Biochemist: The target is a bacterial ubiquitin-like domain-containing protein.

Target sequence: MLVPLYGFLKGDTLGLIVLVDDHQPVRDITASLQQAAAPRVPPASHASVYFKGKRLEPHLTVGQAGLEPLDRVDVVPEEGDGV

Starting binder: DEEADYYNKLIALTLLRIAERRGEEEVRRIVKEFQRIAEQGARKGMSPAEIARRLYEIALQLL

In silico complex, binder last:
Amino acid sequence: MLVPLYGFLKGDTLGLIVLVDDHQPVRDITASLQQAAAPRVPPASHASVYFKGKRLEPHLTVGQAGLEPLDRVDVVPEEGDGV
Amino acid sequence: DEEADYYNKLIALTLLRIAERRGEEEVRRIVKEFQRIAEQGARKGMSPAEIARRLYEIALQLL
């Protein structure tokens, strides 16, 4: 099932529609939004999707995360290379 | 911006209807184009609400 989301990259004032499927992993939202912003913002190796102020696990599906069409998400690059 | 959020919700609903009629491949192409239009509009100083209204008008024409 298609899930169009309204996504914001951290620090940007421009929101973009991104298109995912409810069986796709949450990390695909990150990839889609970063690609759309790539001319202005280099993609980060690691970024998290936030929904209602909560970090979503990147391996969960869109459906498992409880995301629905029209939901807003924020993508926050994380430069935490873990160490 | 409440107005931008309103129109982006309408855009998302319209994209679901376009997918029903024309298939998912067409909607993927449309979304990429909408992303480019939004970026260009922001670079020209358009507000998020102006961008969202324009994209909604385009989405209705594609329906």

Structural biologist: All the structures here, and every verdict on binding, are computed rather than measured.

Biochemist: Is the L13→W variant a stronger or a weaker binder than our reference, the starting design?

Structural biologist: Neither; it is predicted to bind about equally. L13, in the binder's first helix, rests against target L70, while tryptophan only grazes it. The larger ring adds no packing, and loosening this contact seems to cost little. We keep leucine.

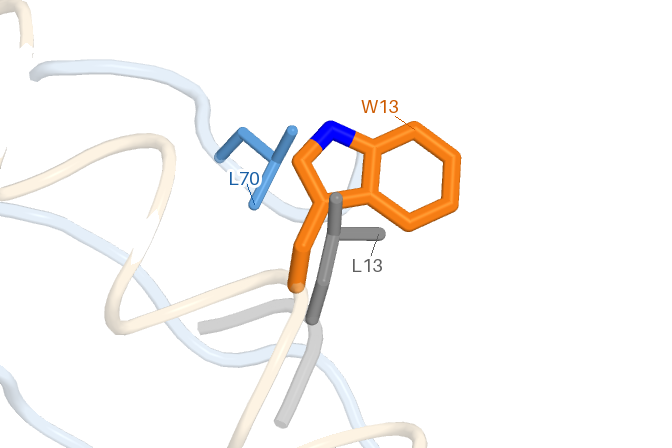
The L13→W site with target L70, showing the old side chain in gray, the new one in orange and the target residue in blue. Dashes in these pictures mark polar contacts in a single prediction; the text follows the consensus of the predictions, so the two can differ.

Biochemist: What would you expect from E24→Y?

Structural biologist: Expect much weaker binding. E24, in the binder's second helix, lies against target L2, close to the like charge of target D21. Tyrosine keeps the L2 contact and adds a hydrogen bond to its backbone, while binder N8 loses touch with target I17. The local changes look favorable, so the contacts don't readily explain so large a drop. E24 stays.

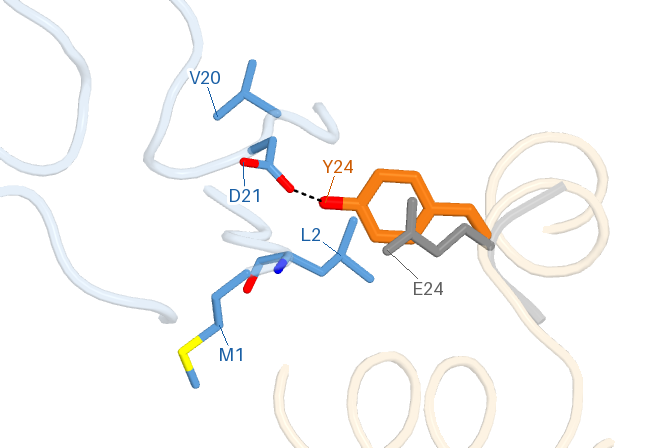
The E24→Y site with target M1, L2, V20 and D21.

Biochemist: Does Q35→M make the binder less effective?

Structural biologist: Yes, far less, according to the prediction. Q35, in the second helix, hydrogen-bonds to the backbone of target I17 and contacts target A36. Methionine has similar reach but lacks the amide that pairs with a strand's backbone. That may be the cause, though the variant's structure is too uncertain to tell. We keep glutamine.

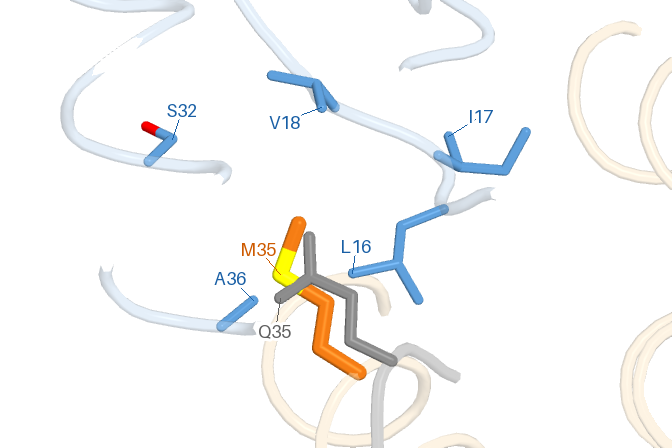
The Q35→M site with target L16, I17, V18, S32 and A36.

Biochemist: Would D5→K make the binder better?

Structural biologist: Probably not; predicted binding is weaker. D5, early in the first helix, just brushes target Y6, and lysine finds no stable contact at all. Reversing the charge may be unfavorable here, but so faint a contact is thin evidence for a mechanism. The reference stands.

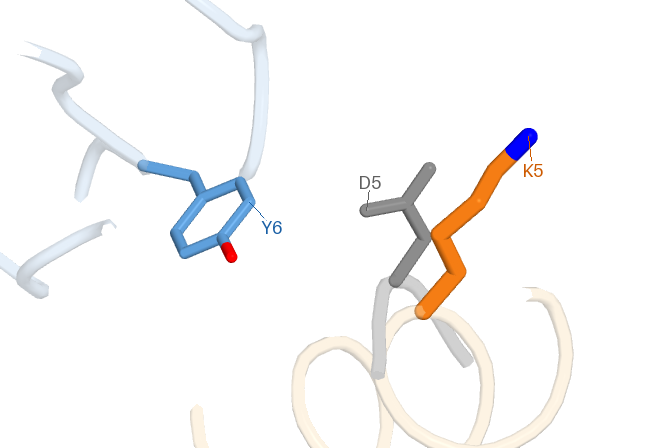
The D5→K site with target Y6.

Biochemist: Which describes N8→D better, stronger or weaker than the reference?

Structural biologist: Weaker, as modelled. N8, in the first helix, hydrogen-bonds to target Y6 and sits against both Y6 and I17. Aspartate only skims target Y6 and L70. Elsewhere, binder I11 gains contact with target I17, and binder Q35 loses target A36. The shape hardly changes, so I infer that a charge, which is costly to strip of water, suits this largely nonpolar patch poorly. The mutation is dropped.

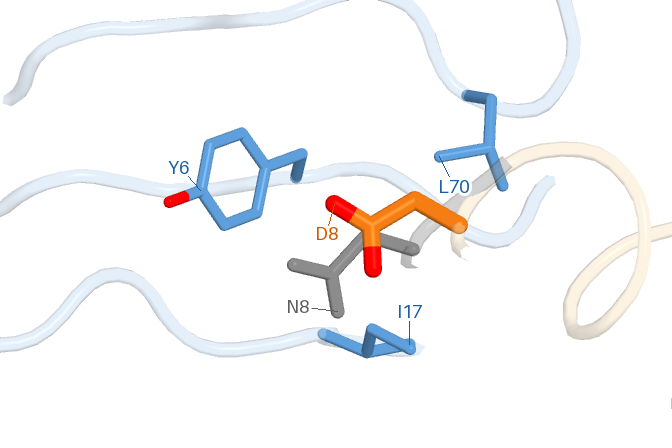
The N8→D site with target Y6, I17 and L70.

Biochemist: What should I expect if we apply P48→E?

Structural biologist: Expect roughly unchanged binding. P48, in the third helix, has only a glancing contact with target T13. Glutamate hydrogen-bonds to target Y6 and leans on target F8. Those new contacts bring no clear benefit, perhaps because pinning down a flexible, charged side chain has its own cost. Proline stays.

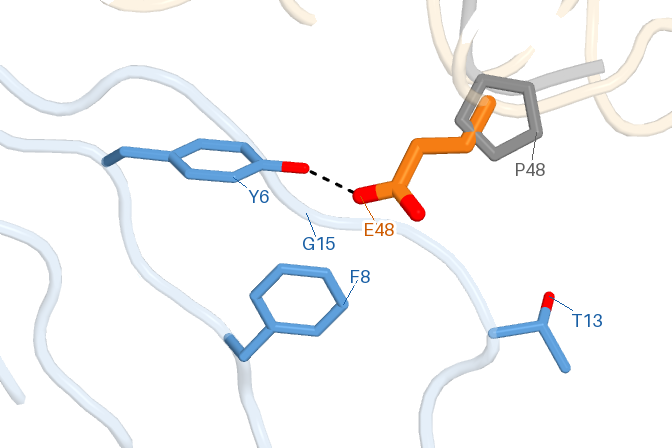
The P48→E site with target Y6, F8, T13 and G15.

Biochemist: Does L16→W render the binder less effective?

Structural biologist: Yes, predicted binding falls sharply. L16, in the first helix, fits against target P4 and P69, whose rings offer a nonpolar surface. With tryptophan there is no reliable placement to inspect. My inference is that its rigid double ring is too bulky for the space leucine fills, and we keep L16.

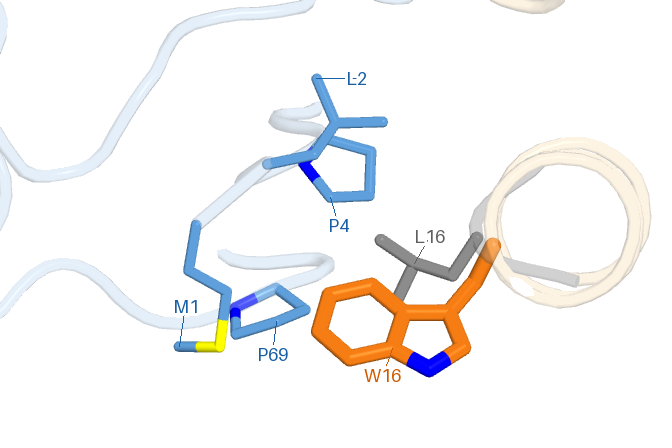
The L16→W site with target M1, L2, P4 and P69.

Biochemist: Would D5→E improve the binder?

Structural biologist: Probably, yes; it is predicted to bind more strongly. Where aspartate hardly reaches target Y6, glutamate settles against it, and binder E39 also picks up a contact with target P39. The extra methylene seems to supply reach while preserving the negative charge; lysine's result suggests length alone is not enough. This variant becomes the reference.

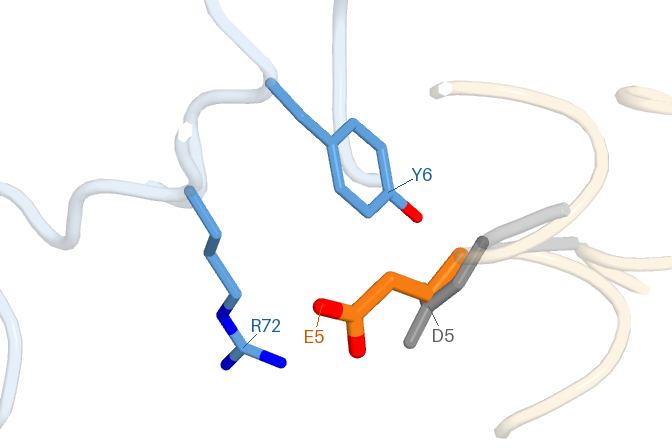
The D5→E site with target Y6 and R72.

Biochemist: Is K9→Q stronger or weaker than that new reference?

Structural biologist: Neither; computed binding is about equal. K9, in the first helix, lies against target L70, presumably through the hydrocarbon part of its side chain. The shorter glutamine scarcely meets L70, which suggests that this contact and the charge contribute little. We retain lysine.

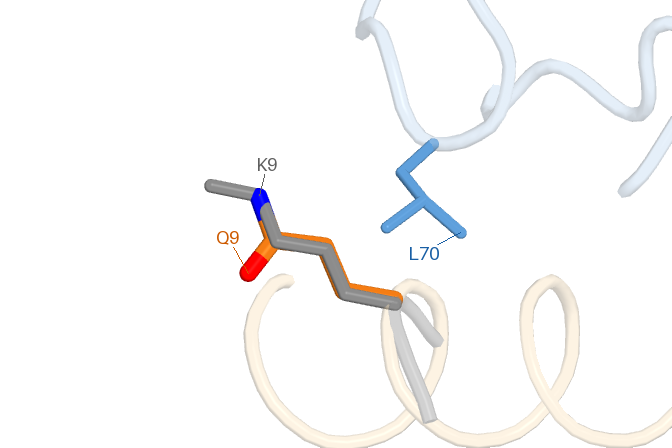
The K9→Q site with target L70.

Biochemist: What would you expect of E24→L?

Structural biologist: Expect far weaker binding. Glutamate contacts target L2, so leucine might seem a natural partner, yet the variant cannot be placed with confidence. Taken with tyrosine's result, this suggests that the position prefers a charged or strongly polar side chain to a hydrophobic one. E24 remains.

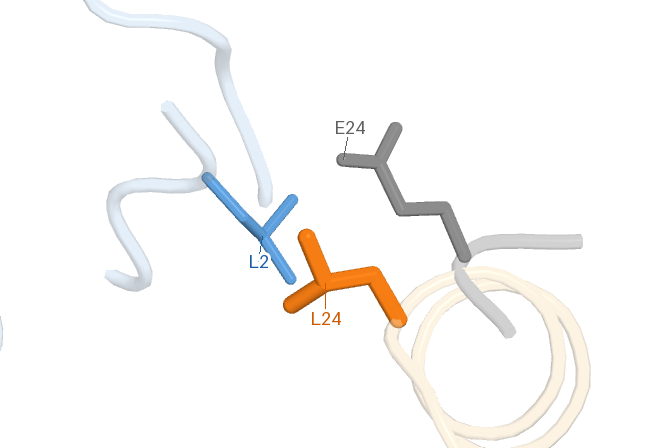
The E24→L site with target L2.

Biochemist: Is the binder less effective with I51→L?

Structural biologist: Yes, it is predicted to be less effective. Both side chains, on the third helix, make only marginal contact with target L14, so the contacts don't explain the loss. Moving the branch point might disturb the binder's own packing, but that is conjecture. We keep isoleucine.

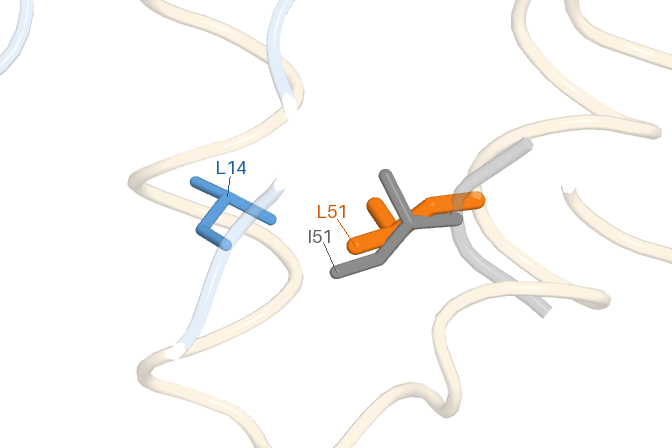
The I51→L site with target L14.

Biochemist: Would E24→K make it better?

Structural biologist: Probably not; predicted binding looks unchanged. Lysine keeps the contact with target L2 and forms a salt bridge with target D21, while binder K9 loses target L70. Either charge is tolerated at position 24, unlike tyrosine or leucine, so being long, flexible and charged may matter more than the sign. The reference keeps glutamate.

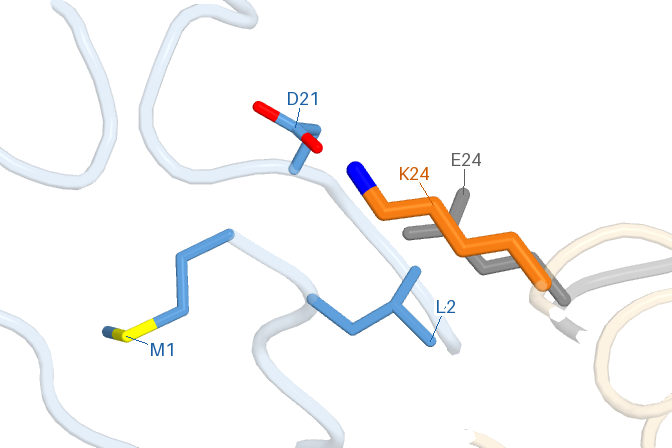
The E24→K site with target M1, L2 and D21.

Biochemist: Does A38→I give a stronger binder or a weaker one?

Structural biologist: A much weaker one, by prediction. A38, in the second helix, sets its methyl group against target L14. The isoleucine variant has no trustworthy arrangement, so its contacts are unknown. A plausible reading is that the helix passes too close to the target here to admit a larger, branched side chain. Alanine stays.

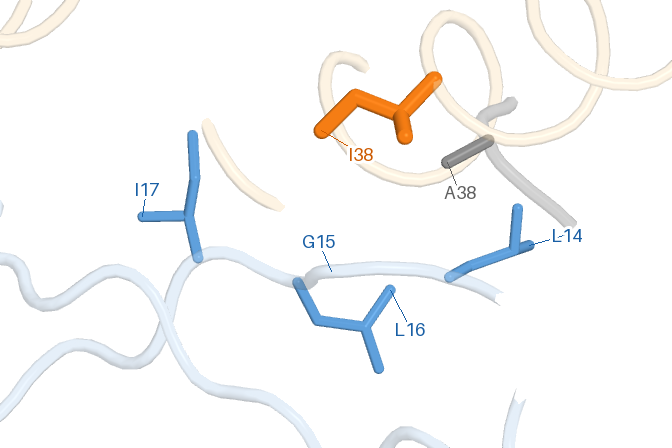
The A38→I site with target L14, G15, L16 and I17.

Biochemist: How would you expect I11→E to fare against the target?

Structural biologist: Expect about the same binding. Either residue at this first-helix position only brushes target I17. Elsewhere, binder P48 and I51 gain contact with target L14, while binder K9 and A12 lose target L70 and binder L16 loses target P69. The gains and losses may offset each other. We stay with isoleucine.

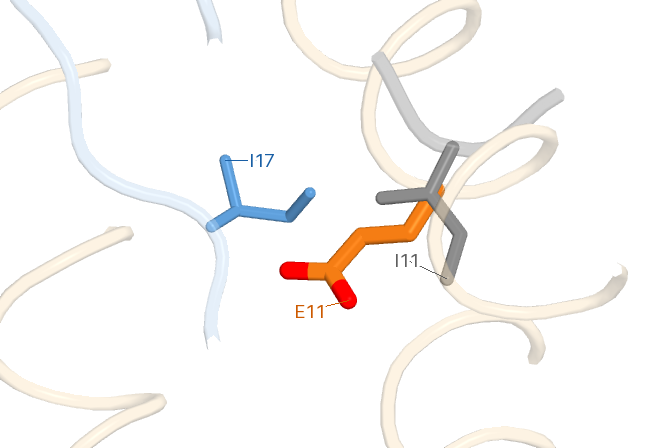
The I11→E site with target I17.

Biochemist: Does N8→L make the binder less effective?

Structural biologist: No, it is predicted to be far more effective. In the reference, N8 lies against target Y6 and I17; leucine lies against target Y6 and G15. Its neighbors on the binder adjust too: E5 gains a hydrogen bond to target Y6, K9 shifts from target L70 to Y6, and I11 meets target I17. Binder V27 loses target L2, and Q35 loses its hydrogen bond to the target I17 backbone.

A nonpolar side chain probably suits the tyrosine ring and the open surface at glycine well enough to outweigh those losses, which also fits aspartate's poor showing. The reference now carries E5 and L8.

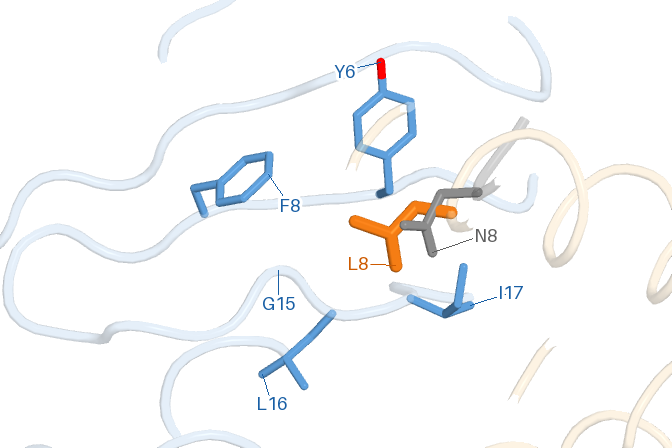
The N8→L site with target Y6, F8, G15, L16 and I17.

Biochemist: Would L8→G be an improvement?

Structural biologist: Probably not; modelled binding is far worse. Glycine gives up the packing against target Y6 and G15 and barely reaches target I17. Binder E5 loses its hydrogen bond to Y6, K9 slips from Y6 back to target L70, and binder L15 loses I17. New contacts from binder L16 to target L2 and binder R28 to target L19 apparently don't compensate. Glycine likely leaves a gap and may also destabilize the helix. We keep L8.

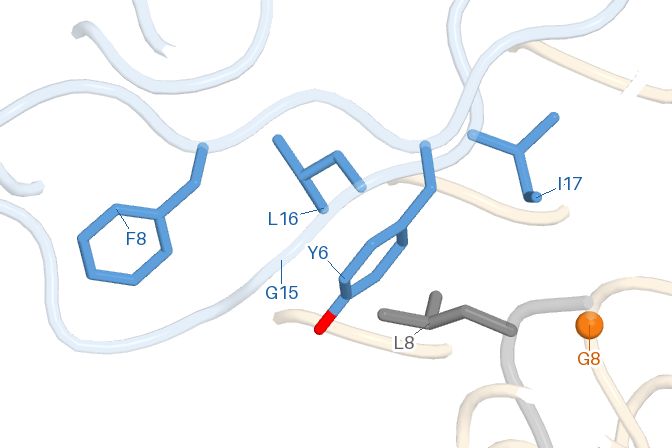
The L8→G site with target Y6, F8, G15, L16 and I17.

Biochemist: Is the Q35→H variant stronger or weaker than the reference?

Structural biologist: Stronger, in the prediction. In this reference Q35 contacts only target A36. Histidine keeps that contact, adds target L16 and restores the hydrogen bond to the target I17 backbone. Binder V27 also regains target L2, and P48 settles against target T13. The imidazole ring seems to offer both a packing surface and a polar nitrogen, a combination methionine lacks. The mutation is kept.

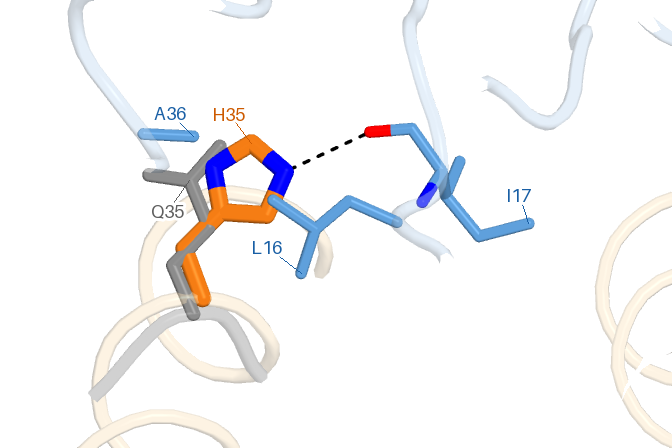
The Q35→H site with target L16, I17 and A36.

Biochemist: Which design is best overall?

Structural biologist: The one carrying D5→E, N8→L and Q35→H. It is predicted to bind far better than the starting design, and its interface is modelled with confidence.

Final sequence: DEEAEYYLKLIALTLLRIAERRGEEEVRRIVKEFHRIAEQGARKGMSPAEIARRLYEIALQLL

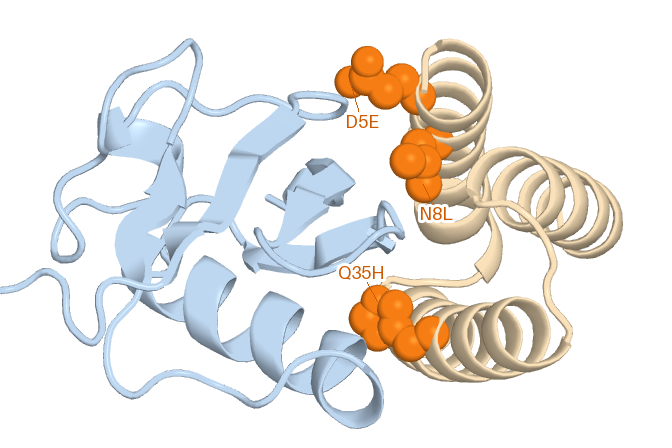
The whole final complex, with the target in pale blue, the binder in pale orange and the side chains that differ from the start as orange spheres.

Biochemist: So what does this target want from a binder?

Structural biologist: The predictions favor nonpolar cover around target Y6, G15 and I17, with leucine at binder position 8 giving the largest gain. At position 5 they favor glutamate, which in the final model hydrogen-bonds to target Y6, contacts target F8 and forms a salt bridge with target R72. At 35 they favor a side chain that can both pack and hydrogen-bond to the target I17 backbone, histidine being the best tried.

Around these, binder A12, L13 and L16 cover target P4, P69 and L70, while binder I11, L15, V27 and V31 cover target L2, I17 and L19. Binder E39 pairs with target R40. Several of those positions are never varied, so their importance is inferred from structure alone.

The predictions also favor keeping alanine at 38, leucine at 16, isoleucine at 51 and a long charged residue at 24. Positions 9, 11, 13 and 48 each tolerate the one substitution tried. What they disfavor is extra bulk at 16 or 38, tyrosine or leucine at 24, lysine at 5, aspartate or glycine at 8, and methionine at 35.